Target, a RidA family protein from Acidobacteriota: MIERITPPGVPTPRGPYSPAVRAGDFLFVAGQGPVDAATNQMSFGDIRHETRLVLSNIKKILEGCGVSLADVVKCSVFLVDGRDFSAMNEVYAEFFGTNKPARTTVETSFAVPQMKVEIDCIAYQPRARPAGARAQRPARAGRRPAKRPAKRKR

Starting minibinder: MTQKEFIEKAAEQLEKVAKEYEEMGDPGAKMAKMLVDYALKEIKENPEKWDLFDIESVVRRASRYTRGKGKELQKLKELVEKYEKQLQ

Backbone model:
């Protein structure tokens, strides 16, 4: 099942795309640029400023989808100038800490020529079965019934 | 020349680059002009925050959109090279 999600309070897409798309256990976050979510305007600056806005926007989208930065398993980082790698990493580390997603980092030109950085990501959160199936069980157990059968297969 | 003098000269040359790109008018020149206009605004507001690295970045980025085209961009590249050699 595919869900296209536009959380409240995130930057408005500047084209025909969703801020996030859930497909099964994975959430795909659209590439984020340095948009001030409160004004919905680009806020260009040095690489640290732009990286902070980009990652802040990603964080808002993830939280609006019920996950967090800790659930991110992959990032793609696009830099206008590869010499910004270390400065970008400093800010990136502030957001991810020890939760180190898999990552690709490259140099490229952007469709918005003033931008210095764009980042997208994929988050992983295994979901419980649909609420209908869950509602048929006693509330005490929740949605996690089958730990016992896995043990028997050893 | 000092870094302040270099940035001032680079800004003067960037104004010429922006005018040249406006006259060229093709899609790449339009993209590069947007970049150059933004750089000029930022230099005017906070010239002390700009250095050789920032000017080189604008040159490289504008060159990518225009495939290196532009007489005034070439003059800016020469200014950058001259200042860079001075710093050795």
């Amino acid at each position: 099942m595919i869900e296209r999600i536009t959380p409240p309070g995130v930057p408005t897409p500047r084209g025909p795309y969703s801020p996030a798309v859930r497909a099964g256990d994975f959430l795909f976050v659209a590439g984020q640029g340095p948009v001030d979510a409160a004004t919905n305007q680009m806020s260009f600056g040095d690489i640290r400023h732009e990286t902070r806005l980009v990652l802040s926007n990603i964080k808002k989208i993830l939280e609006g989808c019920g996950v967090s930065l800790a659930d991110v398993v992959k990032c793609s980082v696009f830099l206008v100038d590869g010499r910004d790698f270390s400065a970008m990493n400093e800010v990136y580390a502030e957001f991810f800490g020890t939760n180190k997603p898999a990552r690709t980092t490259v140099e490229t030109s952007f469709a918005v020529p003033q931008m210095k950085v764009e980042i997208d990501c994929i988050a992983y959160q295994p979901r419980a079965r649909p609420a209908g199936a869950r509602a048929q069980r006693p509330a005490r157990a929740g949605r996690r019934p089958a730990k016992r059968p896995a043990k028997r297969k050893r | 020349m000092t870094q302040k003098e270099f940035i001032e000269k680079a800004a003067e040359q960037l104004e010429k680059v922006a005018k040249e790109y406006e006259e060229m008018g093709d899609p790449g020149a339009k993209m590069a002009k947007m970049l150059v206009d933004y750089a000029l605004k930022e230099i005017k507001e906070n010239p002390e925050k700009w250095d050789l690295f920032d000017i080189e970045s604008v040159v490289r980025r504008a060159s990518r959109y225009t495939r290196g085209k532009g007489k005034e961009l070439q003059k800016l590249k020469e200014l950058v090279e001259k200042y860079e050699k001075q710093l050795q």

All structures and outcomes here are computed predictions, and real binding may differ.

## Round 1

Problem: What do F53Y and S57K, in the binder's helix 3, do to the starting design?

Solution: The prediction is about level, so neither is kept. Y53 still lies against target R83 but leaves D81. K57 trades serine's hydrogen bond to target D81 for one to the V80 backbone and a salt bridge with E107. The binder shifts, forming and breaking other salt bridges, so gains and losses may cancel.

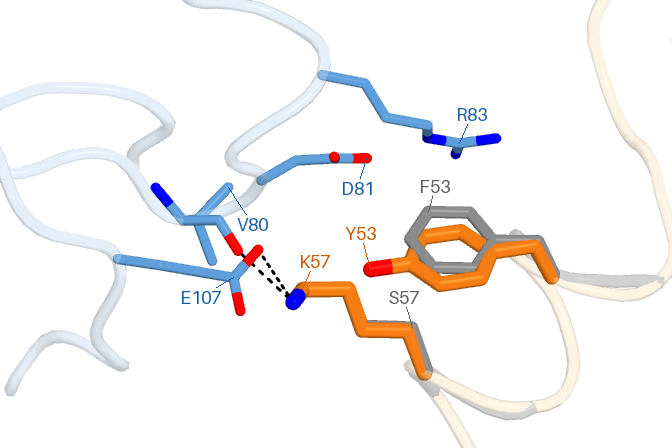
F53Y and S57K near target V80, D81, R83 and E107, with the old binder laid onto the new pose (old side chains gray, new orange, target residues blue). Here and below, any dashes link polar atoms that lie close in one sampled model; a bond that most other predictions lack is treated as absent in the text.

## Round 2

Problem: How does L35F, in helix 2, fare?

Solution: It comes out far behind in the prediction. L35 only grazes target P113 and Q114, yet the variant has no reliable placement. The ring may be too bulky here.

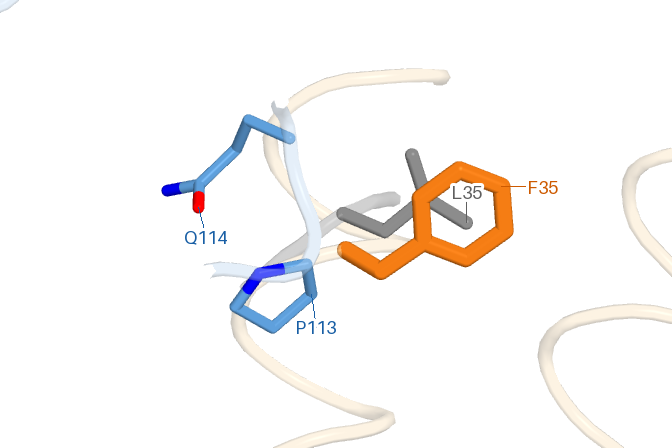
L35F with target P113 and Q114.

## Round 3

Problem: What happens with L35W, E56Y and Y65Q together?

Solution: The variant falls far behind, with no dependable pose. Besides enlarging position 35, it removes E56's salt bridge to target R83 and the Y65 ring that rests on target S109 and P113. Any of these could be responsible.

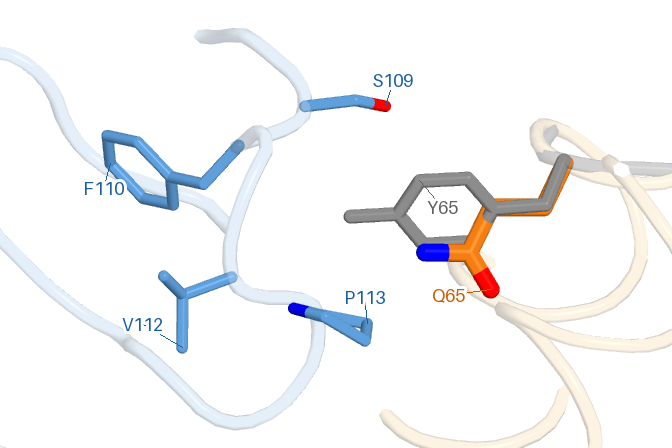
Y65Q laid onto the earlier pose, with target S109, F110, V112 and P113.

## Round 4

Problem: What follows from M34W, S57D and R61M?

Solution: The prediction puts them far behind, and the binding mode is uncertain. Tryptophan may crowd target P113, which M34 touches, and D57 could repel target D81. Methionine cannot replace R61's hydrogen bonds to the target backbone at P113 and Q114. These effects cannot be separated.

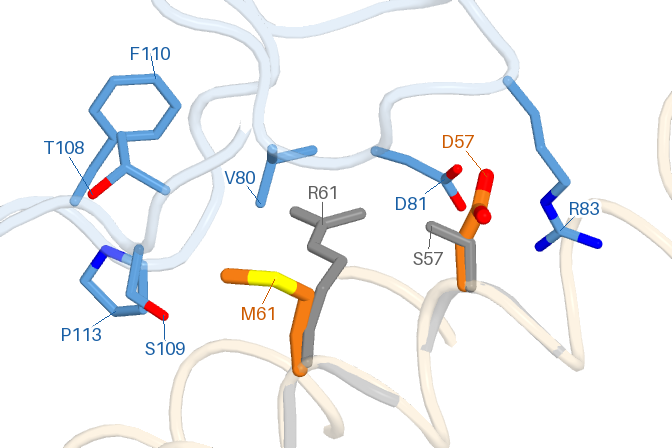
R61M and S57D laid onto the earlier pose, with target V80, D81, R83, T108, S109, F110 and P113.

## Round 5

Problem: How does M31Y, in helix 2, compare?

Solution: It comes out behind. Tyrosine rests on target A111 and P113 just as methionine does, so the contacts offer no explanation. A flexible chain may suit this nonpolar loop better.

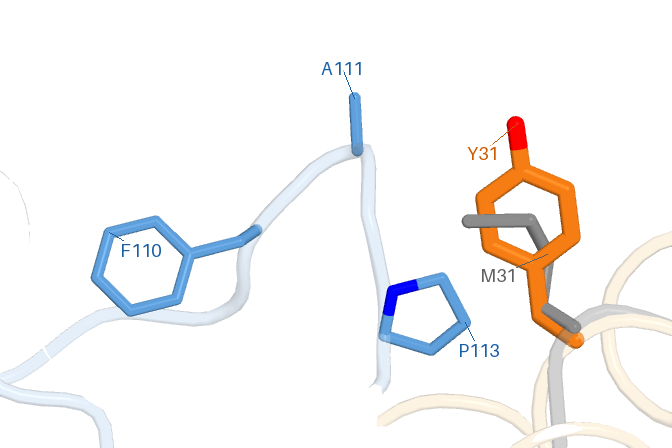
M31Y with target F110, A111 and P113.

## Round 6

Problem: What does R64I do in helix 3?

Solution: It lands far behind, without a trustworthy pose. R64 forms a salt bridge with target E107 and hydrogen bonds to S109 and the V80 backbone. Isoleucine can make none of these, which probably costs the binder an anchor.

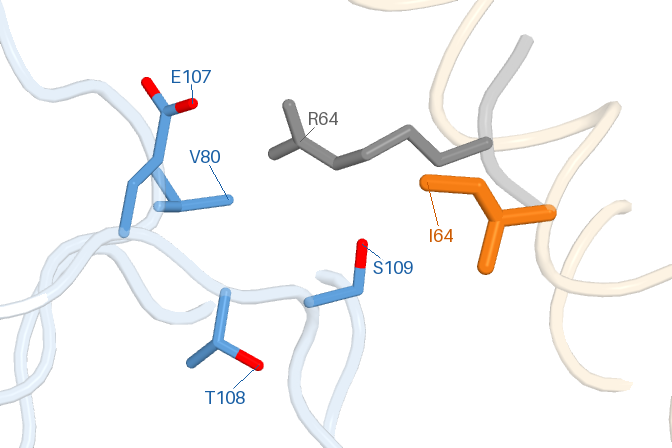
R64I with target V80, E107, T108 and S109.

## Round 7

Problem: What about F53Y with Y65F?

Solution: The pair comes out ahead in the prediction and becomes the current lead. Y53 stays against target R83, leaves D81, and adds hydrogen bonds to D84 and, through its own backbone, to R83. F65 loses the hydrogen bond to the target's F110 backbone but still covers S109 and P113, so that hydroxyl seems dispensable. Neither substitution is tested alone.

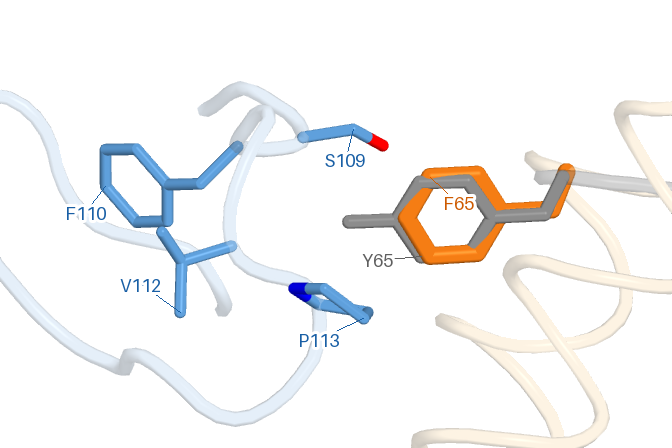
Y65F with target S109, F110, V112 and P113.

## Round 8

Problem: How does E56W, in helix 3, affect the current lead?

Solution: The design drops far behind. The salt bridge to target R83 disappears, and tryptophan finds no lasting partner. Binder R61 also loses its hydrogen bond to target Q114, and F65 leaves S109, suggesting that the acid helps position the whole helix.

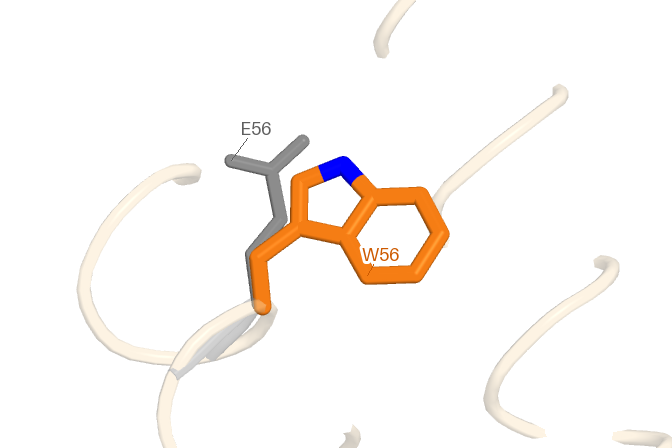
E56W, with the old binder laid onto the new pose and no target residue close enough to draw.

## Round 9

Problem: What do E56N and E84L do together?

Solution: They come out far behind, with no settled pose. Binder E84, in helix 4, has no persistent target contact, while neutral asparagine cannot keep E56's salt bridge to target R83. Given round 8, the lost charge at 56 is the likelier cause.

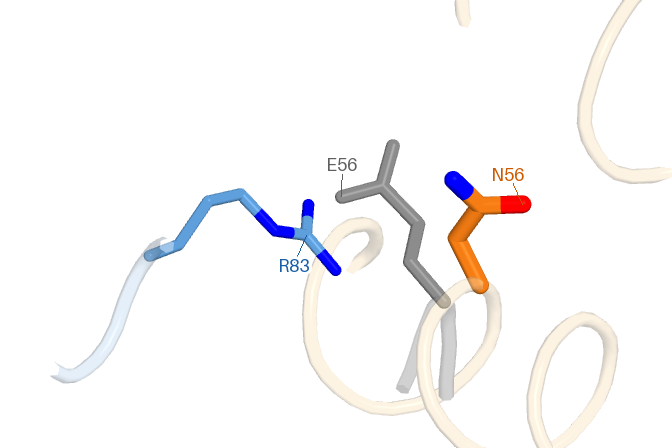
E56N with target R83.

## Round 10

Problem: How do M31L and V36I, both in helix 2, fare?

Solution: They finish about even with the current lead and are not kept. L31 holds target P113 but gives up A111, and position 36 stays off the interface. Another aliphatic chain appears acceptable at 31.

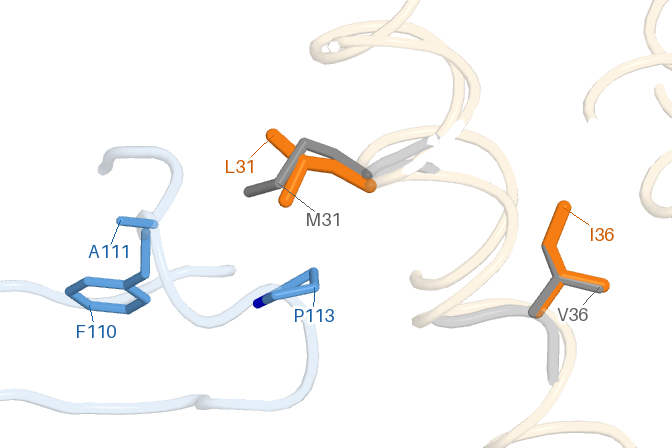
M31L and V36I with target F110, A111 and P113.

## Round 11

Problem: What results from Y38R, S57F and R60L?

Solution: The trio trails far behind, and its placement is unreliable. It removes Y38's ring from target F44 and Q114, S57's hydrogen bond to D81, and R60's salt bridges with D81 and E107. Nonpolar groups probably suit those acids poorly, though no substitution is isolated.

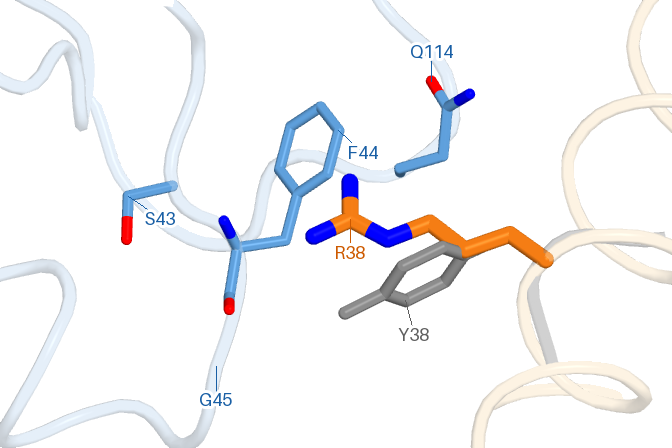
Y38R laid onto the earlier pose, with target S43, F44, G45 and Q114.

## Round 12

Problem: What happens when S57K accompanies R64Y?

Solution: The variant comes out behind. K57 reaches target E107 and the V80 backbone, both former partners of R64, while Y64 makes no lasting contact. The binder shifts, gaining salt bridges elsewhere but losing the one from E56 to target R83, along with Y53's hydrogen bonds. Lysine may only partly stand in for the missing arginine.

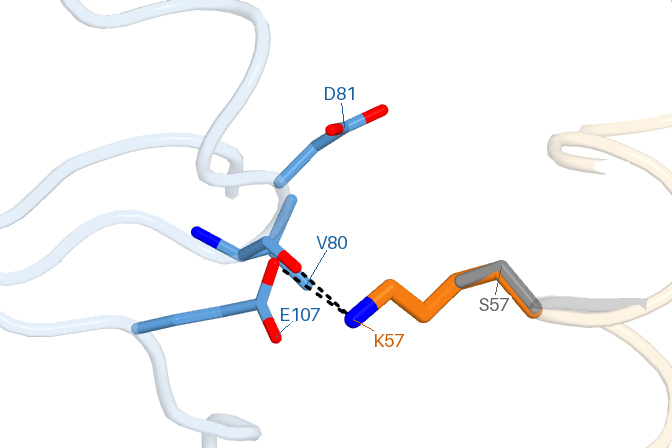
S57K with target V80, D81 and E107, the old binder laid onto the new pose.

## Round 13

Problem: What does D54E, in helix 3, change?

Solution: It moves ahead in the prediction and becomes the current lead. Aspartate has no steady partner, whereas the longer glutamate just reaches target K116. Binder Y53 also gains a hydrogen bond to the target's R83 backbone. That bond and the attraction of opposite charges may both help.

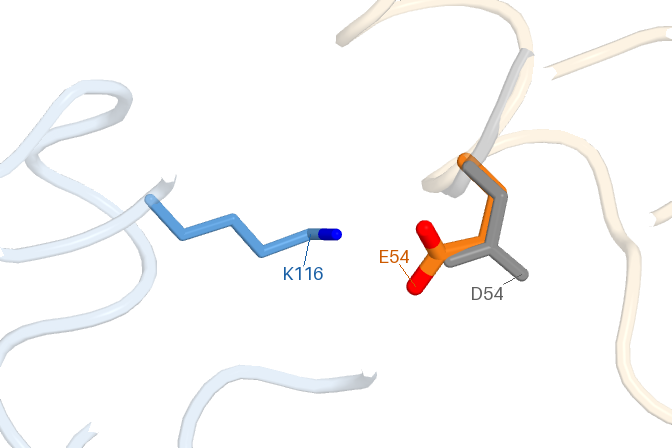
D54E with target K116.

## Round 14

Problem: How do K4E in helix 1 and V59L in helix 3 compare?

Solution: The prediction hardly moves, and neither is kept. Neither position engages the target, before or after.

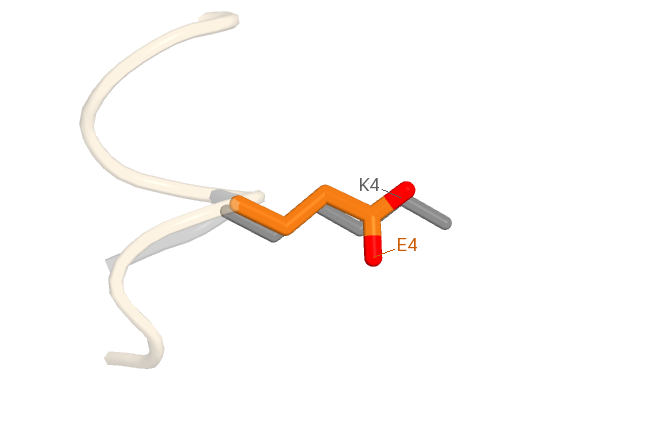
K4E, with no target residue close enough to draw.

## Round 15

Problem: What comes of E56W with S57R?

Solution: This pair ends far behind, lacking a credible pose. It replaces the binder's partners for target R83 and D81. E56W is already costly alone, so little can be concluded about S57R.

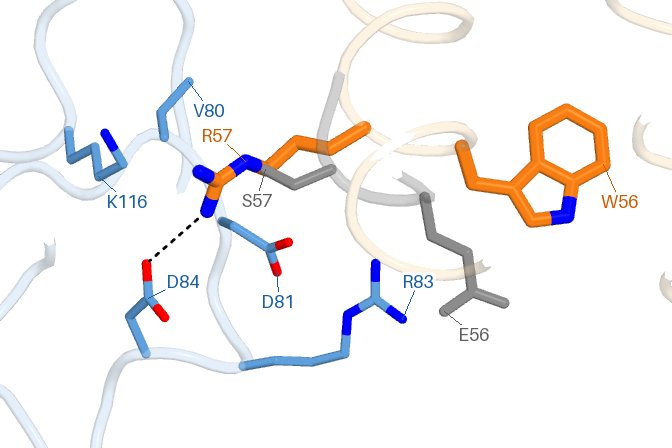
S57R and E56W with target V80, D81, R83, D84 and K116.

## Round 16

Problem: What about K4E with P27K and A39V, the latter two in helix 2?

Solution: They come out ahead and form the current lead. None steadily touches the target, so contacts do not explain the gain. Replacing proline might stabilize helix 2, and valine might improve internal packing, but neither is tested separately.

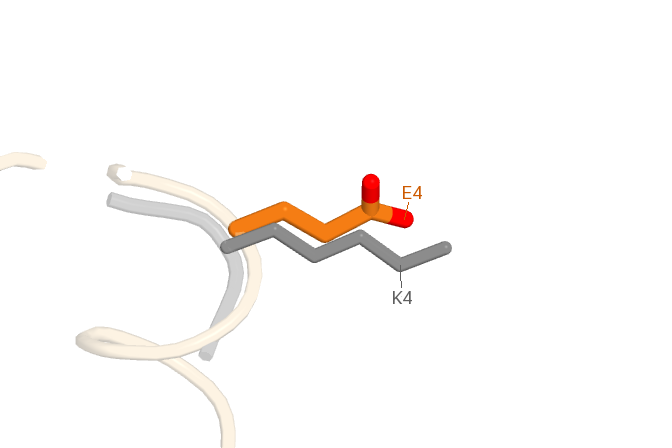
K4E, with no target residue near enough to show.

## Round 17

Problem: How do M31Y, L35M and R60S fare together?

Solution: The prediction leaves them far behind, with no clear binding mode. M31Y already trails alone, L35M alters a contact with target P113, and serine cannot supply R60's salt bridges to target D81 and E107. Each may contribute.

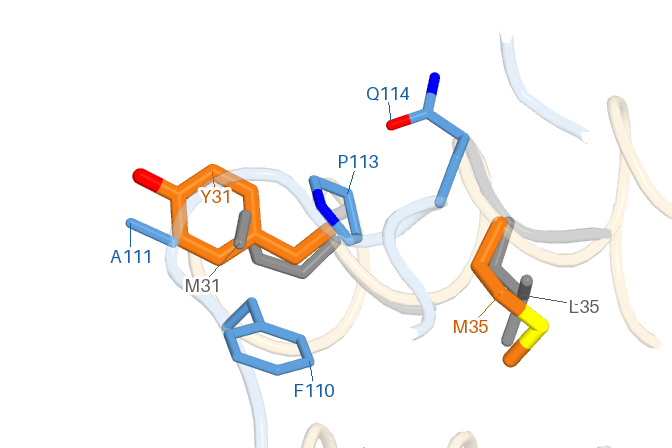
M31Y and L35M with target F110, A111, P113 and Q114.

## What the predictions favor

The best design, from round 16, carries K4E, P27K, A39V, F53Y, D54E and Y65F. It comes out far ahead of the start, with a confidently predicted interface.

Final sequence: MTQEEFIEKAAEQLEKVAKEYEEMGDKGAKMAKMLVDYVLKEIKENPEKWDLYEIESVVRRASRFTRGKGKELQKLKELVEKYEKQLQ

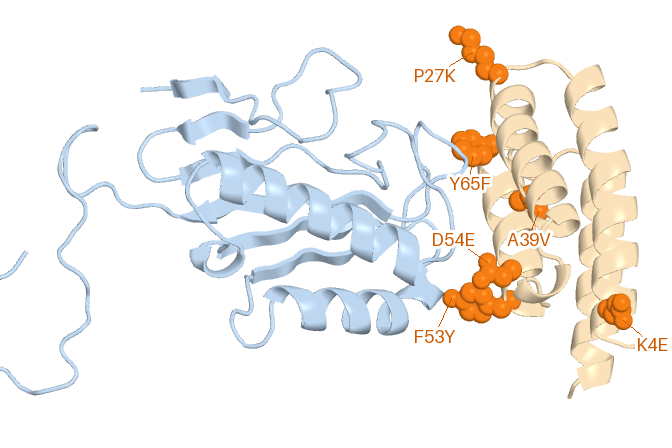
The final complex, with the target pale blue, the binder pale orange and the changed side chains as orange spheres.

The predictions favor a charge pattern on helix 3 that complements the target: glutamate at binder position 56 for R83, and arginines at 60 and 64 for the acidic patch of D81 and E107. Small, polar S57 bonds to target D81, R61 grips the target backbone at P113 and Q114, and E54 approaches K116. The evidence is clearest for 56 and 64, since 57, 60 and 61 change only in combinations.

Around target P113, they favor aliphatic side chains at binder positions 31, 34 and 35, and phenylalanine at 65. Binder Y38 covers target F44 and Q114, and Y53 offers both packing and hydrogen bonds at R83 and D84. Avoid aromatic rings at 31 and 35, and avoid removing the charges at 56 and 64 or, less certainly, 60.